The target is a helix-turn-helix protein from Pseudonocardiaceae: MGTERGKVHHTFAEKLDLLFGSVRREDGERHTVREVAKGCGMSKTHLYNLLSGDREPSHATVKALAEFFDVPLDYFADNERGRELTSQYALLAKFGEGKLRALARGAEQLSVESMNNVLAFIEFEASRQKKTADDHSPE

The starting design is an 89-residue minibinder: SIREFFEGDPTLRAIGESFRRAVKRLLRQAAAGEITPGQFEQKVQKLLIKYMQLFRAYDPEVPVELVNEYLVLILDDLAEGVNRGVKNQ

Folding the sequences together gives this model.
């Protein structure tokens, strides 16, 4: 029995929107539409139309956006590679966002010396647990 | 368990250890004030993409969701330690 269910298909607009949500500037802030449009050599209006799905991108536009966000060109491809890459970015954004900011804020509250002690203690605990397991099951 | 699966294989364990070391370096930078929380987040997100791809390149049969769970588990271990350090100050 065949099914008419096709492969999951993300539109170009959806893939682009995901990049705005998941790829950050070097200072950690989200890219603005203005700066992406400027970096890609297009008007803000053009980029808004791409994001809304009102306009199809040219090949040159796709290439410029991939280069700006530092993602493989295949990210935008309508193929298995493209779907895998899109899924990875979507899952990453879903899993890491709140925890990463909280972790960084915690780290900022520690001196470098305290951080080194914390990190050394984590390694010590991991080594103890591994050594105990090995001793429990000698050869 | 997910930890036993990844850490029981020498190559998967080495990949996970490499990820952990990279995040530790970033945590030291954050504590030193060399990067902001937003920069830390961006850099770890890039590491997550890289290591998802490394795990999948080594063993394509492992679902992406399972790799993600393990990478998050590593981050949780580090977060627990950092949080404990903050409370002890």
């Amino acid at each position: 029995m065949g099914t008419e269910r096709g492969k999951v298909h993300h539109t170009f607009a959806e893939k682009l929107d995901l990049l705005f949500g998941s790829v950050r500037r070097e200072d950690g802030e989200r890219h603005t539409v203005r700066e992406v449009a400027k970096g890609c050599g297009m008007s803000k209006t053009h980029l808004y139309n791409l994001l809304s799905g009102d306009r199809e991108p040219s090949h040159a536009t796709v290439k410029a956006l991939a280069e700006f966000f530092d993602v493989p060109l295949d990210y935008f491809a309508d193929n298995e590679r493209g779907r895998e890459l899109t899924s990875q970015y979507a899952l990453l954004a879903k899993f890491g966002e709140g925890k990463l900011r909280a972790l960084a804020r915690g780290a900022e509250q520690l001196s470098v010396e305290s951080m080194n002690n914390v990190l050394a203690f984590i390694e010590f605990e991991a080594s103890r647990q591994k050594k105990t397991a090995d001793d429990h099951s000698p050869e | 368990s997910i930890r036993e699966f990844f850490e029981g294989d020498p190559t998967l364990r080495a990949i996970g250890e490499s990820f952990r070391r990279a995040v530790k370096r970033l945590l030291r930078q954050a504590a030193a004030g060399e990067i902001t929380p937003g920069q830390f987040e961006q850099k770890v997100q890039k590491l997550l993409i890289k290591y998802m791809q490394l795990f999948r390149a080594y063993d394509p049969e492992v679902p992406v969701e399972l790799v993600n769970e393990y990478l998050v588990l590593i981050l949780d271990d580090l977060a627990e330690g950092v949080n404990r350090g903050v409370k002890n100050q």

The site lies mainly along target helices, where hydrophobic L91, L92, F95, L100, L103, M115 and L119 are interspersed with charged residues such as E84, K99, R101 and E123. The binder covers it with helices 2, 3 and 4, and also reaches the target loop at R24 to D27.

All structures and binding outcomes here are computer predictions, not measurements. Each variant is built on and compared with the working design, the best one so far.

N68F replaces an asparagine on binder helix 4 that rests against target L91 and F95. Does it make a better binder, a worse one or an equivalent?

Result: A better binder is predicted, and N68F is carried forward. Phenylalanine meets the same two residues, and its ring probably suits their oily surfaces better than a polar amide does. Binder Q53 also gains a hydrogen bond to target Q88.

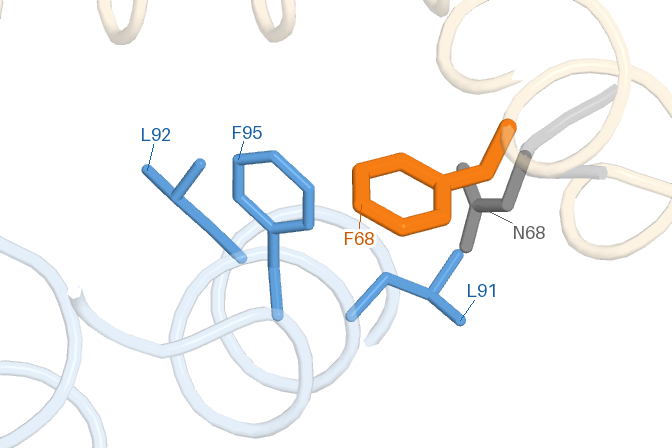
N68F beside target L91, L92 and F95, with the old side chain gray, the new one orange and target residues blue. The close-ups each come from a single predicted structure, whose polar contacts are dashed; the text counts only contacts that most of the models share.

K24A removes a helix 2 lysine that touches target L119 and pairs with E123, while E41D shortens a helix 3 glutamate against target L100 and R101. Is this variant a downgrade?

Result: No, a predicted upgrade, and both substitutions stay. A24 still touches L119, and D41 keeps both neighbours and the salt bridge to R101. Binder R21 now pairs with E123, perhaps making the lysine dispensable, but neither substitution can be credited alone.

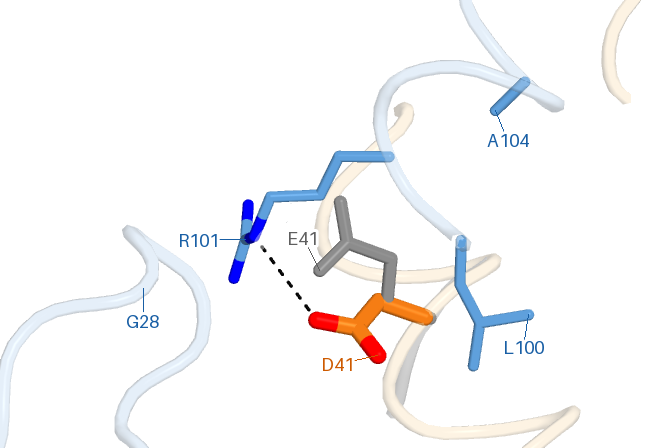
E41D with target L100, R101 and A104.

V86Q swaps a helix 4 valine lying against target G106, Q109 and L110. Does it give the target a stronger partner?

Result: No, an equivalent one is expected, so valine stays. Glutamine keeps G106 and L110 but loses Q109. New hydrogen bonds from binder Q89 to target S114 and the S111 backbone may compensate.

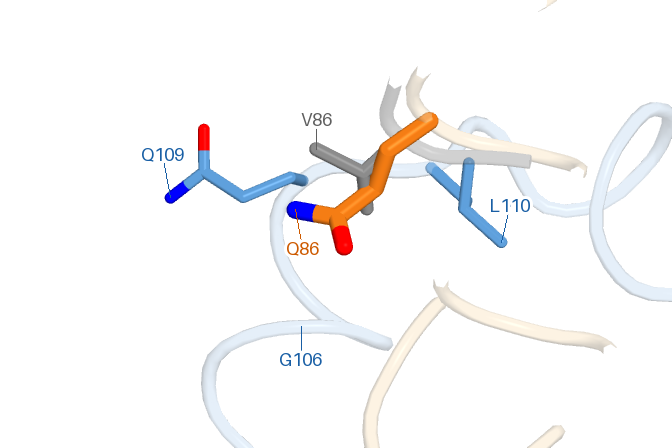
V86Q with target G106, Q109 and L110.

R21N takes away the helix 2 arginine now paired with target E123. How does this affect the bound state?

Result: Its predicted stability is essentially unaltered, and R21 remains. Asparagine only grazes E123, and the bridge from binder D76 to target K99 also disappears, suggesting that neither charge pair is essential.

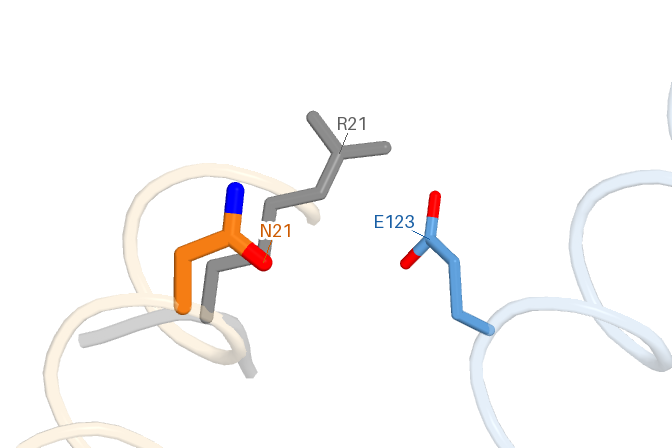
R21N with target E123.

L75I rearranges the branching of a helix 4 leucine that touches target L100. Would this variant outcompete the working design?

Result: Plausibly not; they are modelled as evenly matched, and leucine is kept. Isoleucine also reaches L100, so either hydrophobic shape seems to serve.

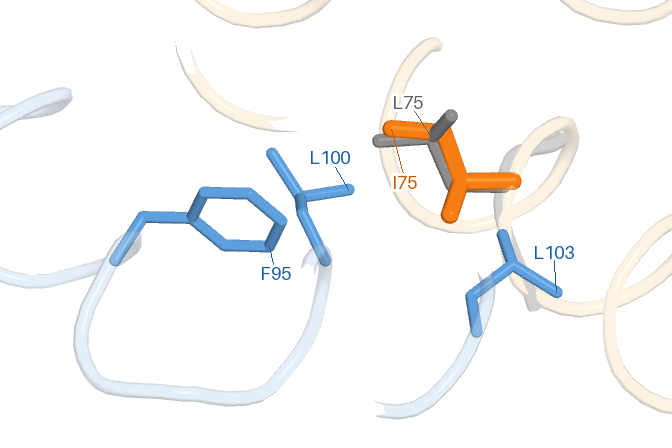
L75I among target F95, L100 and L103.

Q42W and R56K both alter helix 3. Binder Q42 touches target E26 and hydrogen bonds to the R24 backbone, while binder R56 pairs with target E84. How does the variant fare?

Result: About equally in the prediction, and neither is adopted. Tryptophan keeps the hydrogen bond and spreads across target R24, R25 and E26, while lysine hardly reaches E84. A gain and a loss may cancel, or both may be minor.

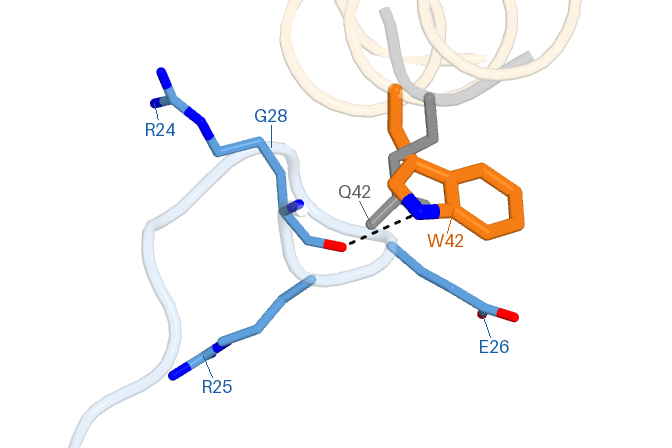
Q42W beside target R24, R25 and E26.

R28Q neutralises a helix 2 arginine resting on target L119. Is the binder better, worse or equivalent?

Result: Equivalent, as computed, so arginine stays. Glutamine holds on to L119 and adds a hydrogen bond to target N116. Such a bond may gain little because both groups could otherwise bond to water.

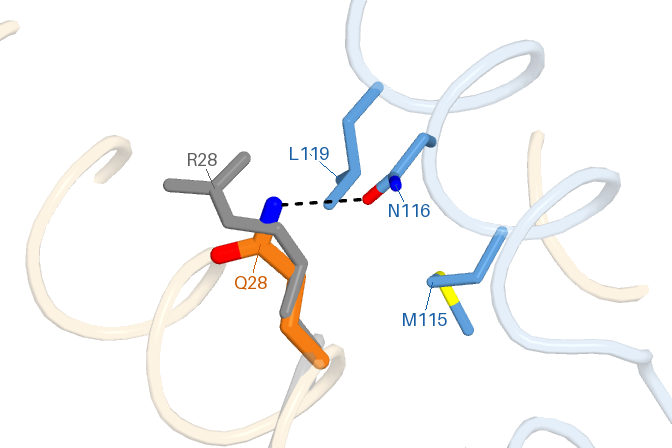
R28Q with target M115, N116 and L119.

R13D reverses the charge of a helix 2 arginine that lies against target K130 and hydrogen bonds to the A126 backbone. Should it count as a downgrade?

Result: No, the prediction is a lateral move, and R13 is retained. Aspartate and binder E17 both form salt bridges with K130, but the backbone bond is lost, possibly an even trade.

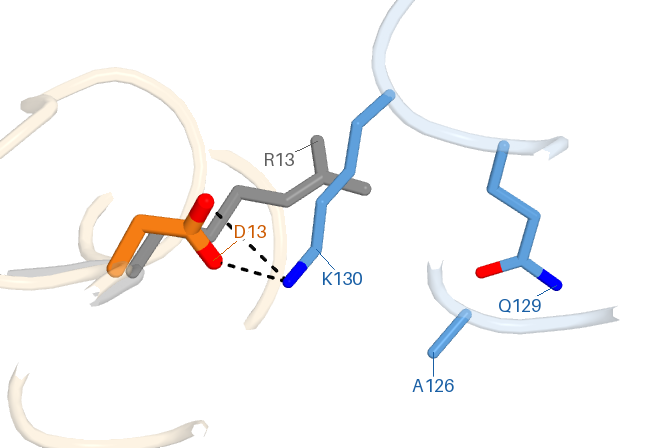
R13D near target A126, Q129 and K130.

Q42R puts a positive charge in place of the glutamine that contacts target E26 and the R24 backbone. Does the target get a stronger partner?

Result: No, its predicted strength is about the same, so glutamine stays. Arginine touches E26 without forming a salt bridge and gives up the backbone hydrogen bond, which appears dispensable.

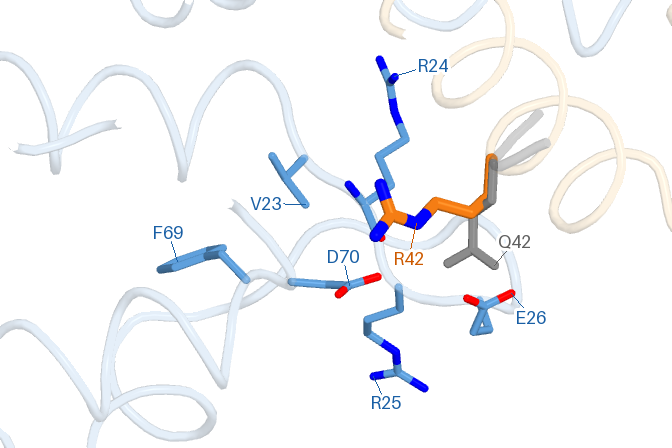
Q42R with target R24, R25, E26 and D70.

I35V trims a binder loop residue that only brushes target E108. Q89M replaces the binder's last residue, which touches target L110 and hydrogen bonds to the Q109 backbone. What happens to the bound state?

Result: It is modelled as about equally stable, and neither substitution is kept. Valine stays at the margin of E108, while methionine retains L110 without the hydrogen bond, hinting that this bond matters little.

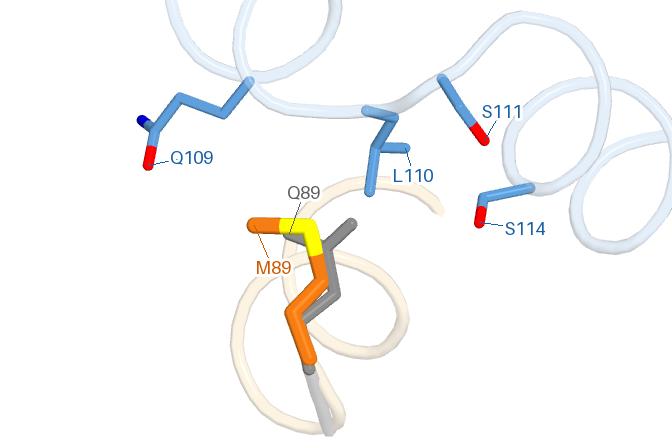
Q89M with target Q109, L110, S111 and S114.

I35S makes that loop position near target E108 polar, and F68D puts an acid in place of the ring against target L91 and F95. Would this variant outcompete the working design?

Result: No, it is predicted to lose by a wide margin and is dropped. Serine still skims E108, but D68 loses F95. Binder V64 and L75 also let go of target L91 and L100, respectively. A charge on this hydrophobic patch is the likelier cause, though the two substitutions are not separated.

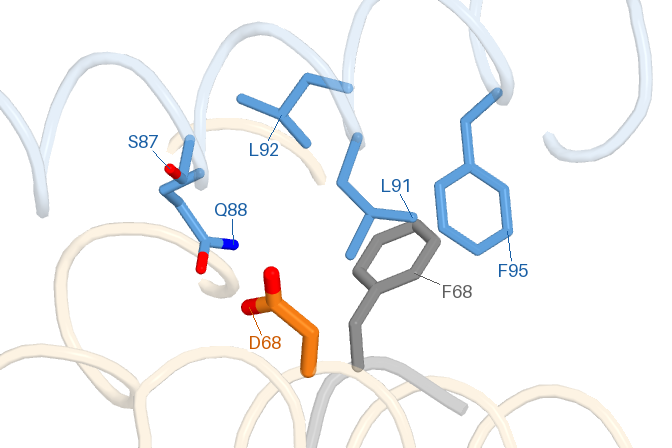
F68D among target Q88, L91, L92 and F95.

I49L changes a helix 3 isoleucine nestled against target Q88, Y89 and L92. How does it fare against the working design?

Result: It is expected to fare about equally, so isoleucine stays. Leucine meets the same three residues, and binder M52 picks up target L92. The patch seems to accept either branching pattern.

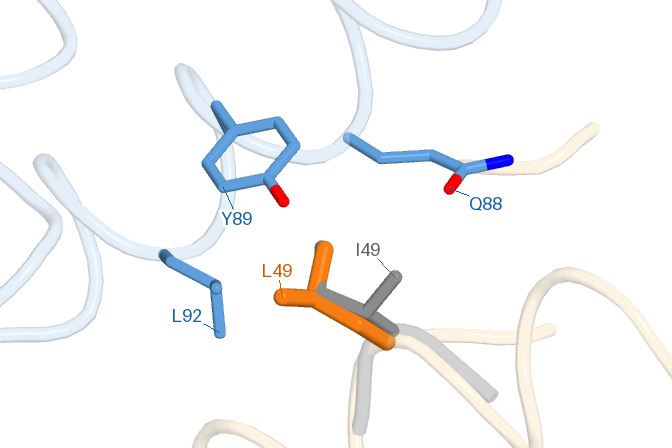
I49L with target Q88, Y89 and L92.

K46N removes a helix 3 lysine paired with target D70, and Q89N shortens the terminal glutamine that contacts target Q109 and L110. Is this a better, worse or equivalent binder?

Result: A worse binder is predicted, and the pair is set aside. N46 has no lasting contact, N89 merely grazes target S114, and binder Q42 slips off target E26. Losing the salt bridge, the L110 contact or both could explain the decline.

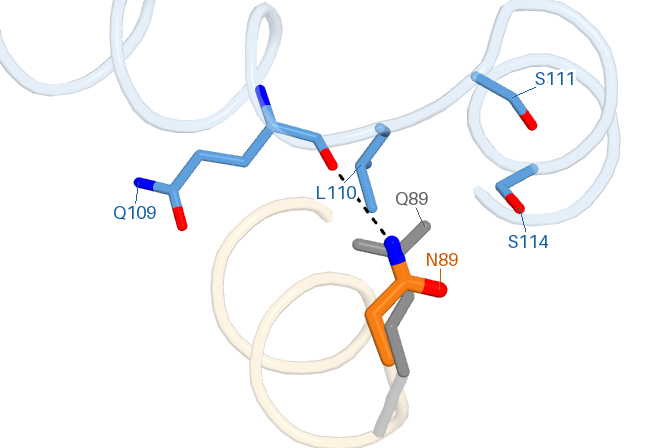
Q89N with target Q109, L110, S111 and S114.

A31F enlarges a helix 2 alanine against target M115, and V86R replaces the valine on target G106, Q109 and L110. Is the combination a downgrade?

Result: No, it is computed to be a sideways step, and neither is adopted. Phenylalanine adds target S111 and V112, while arginine keeps valine's neighbours and hydrogen bonds to Q109. Binder R20 and R21 both lose their bridges to target E123, which may offset the gains.

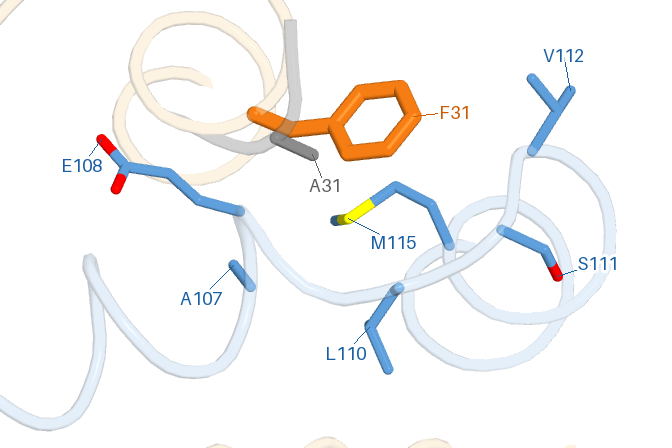
A31F beside target S111, V112 and M115.

R28M replaces the arginine on target L119, and F40W enlarges a helix 3 ring seated against target L100, L103 and A104. Do they give the target a stronger partner?

Result: No, a weaker one is predicted, so both are discarded. Methionine adds target M115 and N116, and tryptophan keeps the old contacts while hydrogen bonding to the L100 backbone. However, binder P37 loses target A104, R105 and E108. The bigger ring may wedge this region apart, although R28M could contribute.

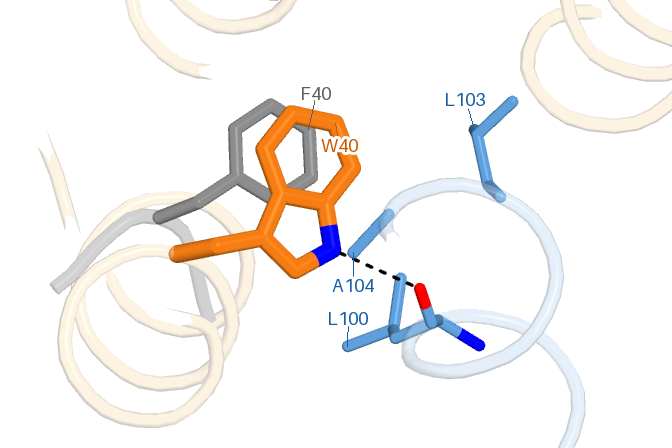
F40W with target L100, L103 and A104.

V82I adds a carbon to a helix 4 valine touching target L103, G106 and M115. What is the impact on the bound state?

Result: Predicted stability hardly changes, and valine stays. Isoleucine also reaches target A107 and L110, but binder V86 loses G106, so the packing may simply be redistributed.

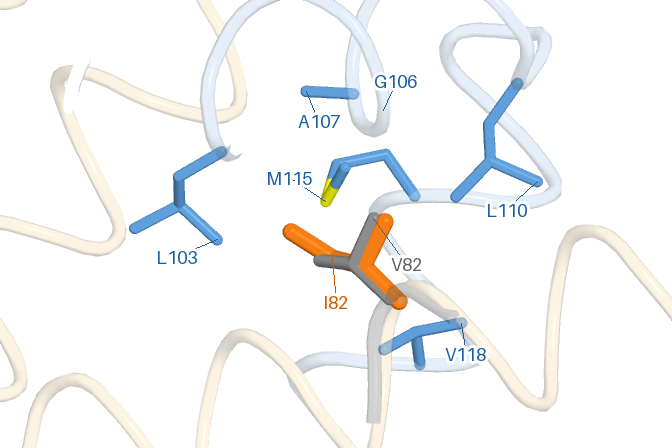
V82I among target L103, G106, A107, L110 and M115.

F40Y adds a hydroxyl to the ring against target L100, L103 and A104, while D76S removes the helix 4 aspartate paired with target K99. Would this variant beat the working design to the target?

Result: No, it is expected to lose and is not kept. Tyrosine loses L103, which binder A79 now touches, and serine makes no consistent contact. Since the K99 bridge vanishes without evident cost in the R21N variant, suspicion falls on the tyrosine, but it is not tested alone.

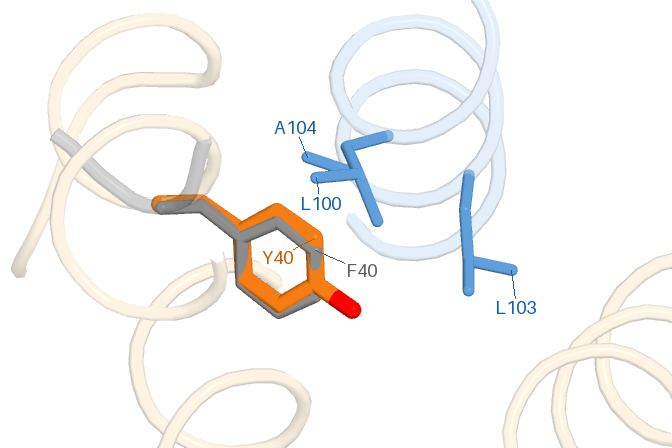
F40Y with target L100, L103 and A104.

Q45R puts a longer, charged side chain in place of a helix 3 glutamine touching target L92. How does this variant fare?

Result: It is predicted to fare better and becomes the working design. Arginine keeps L92, lies against target R24 and hydrogen bonds to the backbone of target S22, L92 and F95. Its guanidinium group can donate to several carbonyls at once, which probably outweighs the like charge of R24.

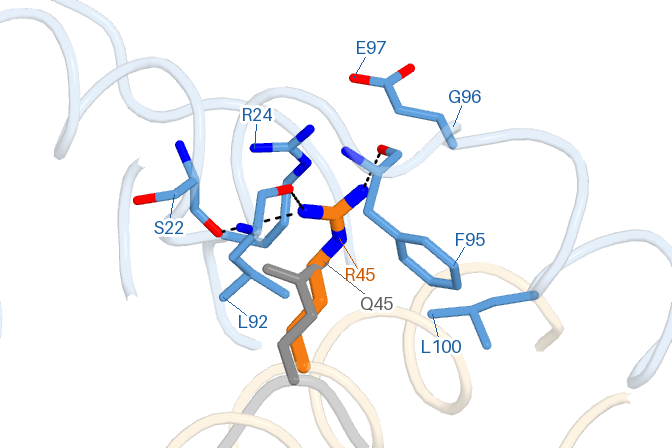
Q45R among target S22, R24, L92 and F95.

L78F swaps a helix 4 leucine touching target I122 for an aromatic ring. Is the binder better, worse or equivalent?

Result: Equivalent by prediction, so leucine stays. The ring adds target L103 and L119, but binder V82 loses target M115, and binder R20 and R21 part from target E123. These shifts may balance out.

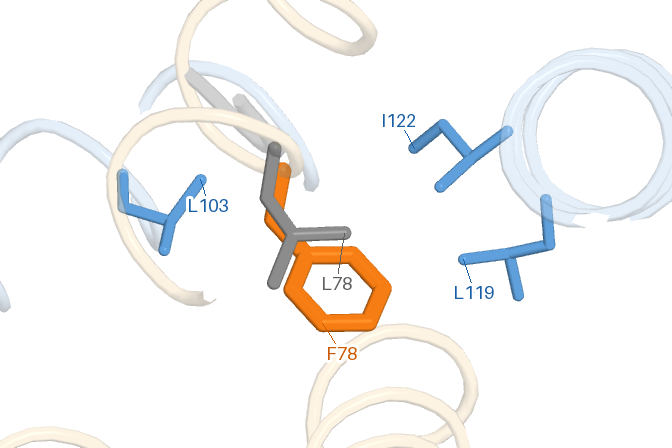
L78F with target L103, L119 and I122.

The best design overall carries K24A, E41D, Q45R and N68F, and is predicted to bind far better than the start: SIREFFEGDPTLRAIGESFRRAVARLLRQAAAGEITPGQFDQKVRKLLIKYMQLFRAYDPEVPVELVFEYLVLILDDLAEGVNRGVKNQ

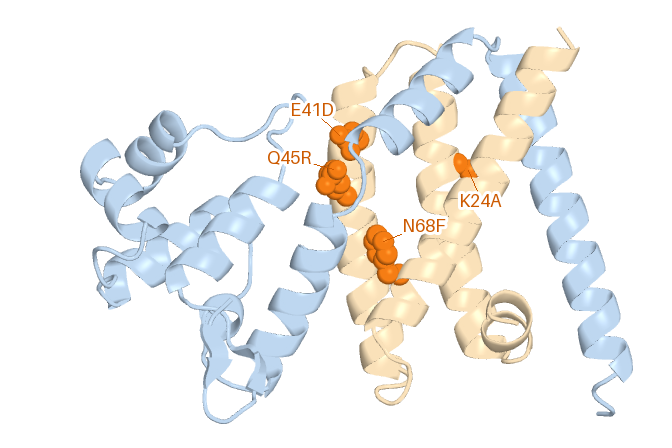
The final complex, with the target pale blue, the binder pale orange and side chains that differ from the start as orange spheres.

Against this target, the predictions most clearly favor an aromatic ring at binder position 68, against target L91 and F95, and an arginine at position 45 that reaches the target backbone. They also favor small A24 and acidic D41, though only as a pair. Binder L27, F40, V44, L48, I49 and V82 supply hydrophobic packing along the target helices.

The predictions argue against an acid at 68, tryptophan or tyrosine at 40, and shortening K46 and Q89 to asparagine, although each warning comes from a double substitution. Binder positions 13, 21, 42 and 86 tolerate changes in charge or polarity, and extra bulk at 78 or 82 brings no predicted gain. Matching each side chain to the local chemistry seems to count for more than simply touching more of the target.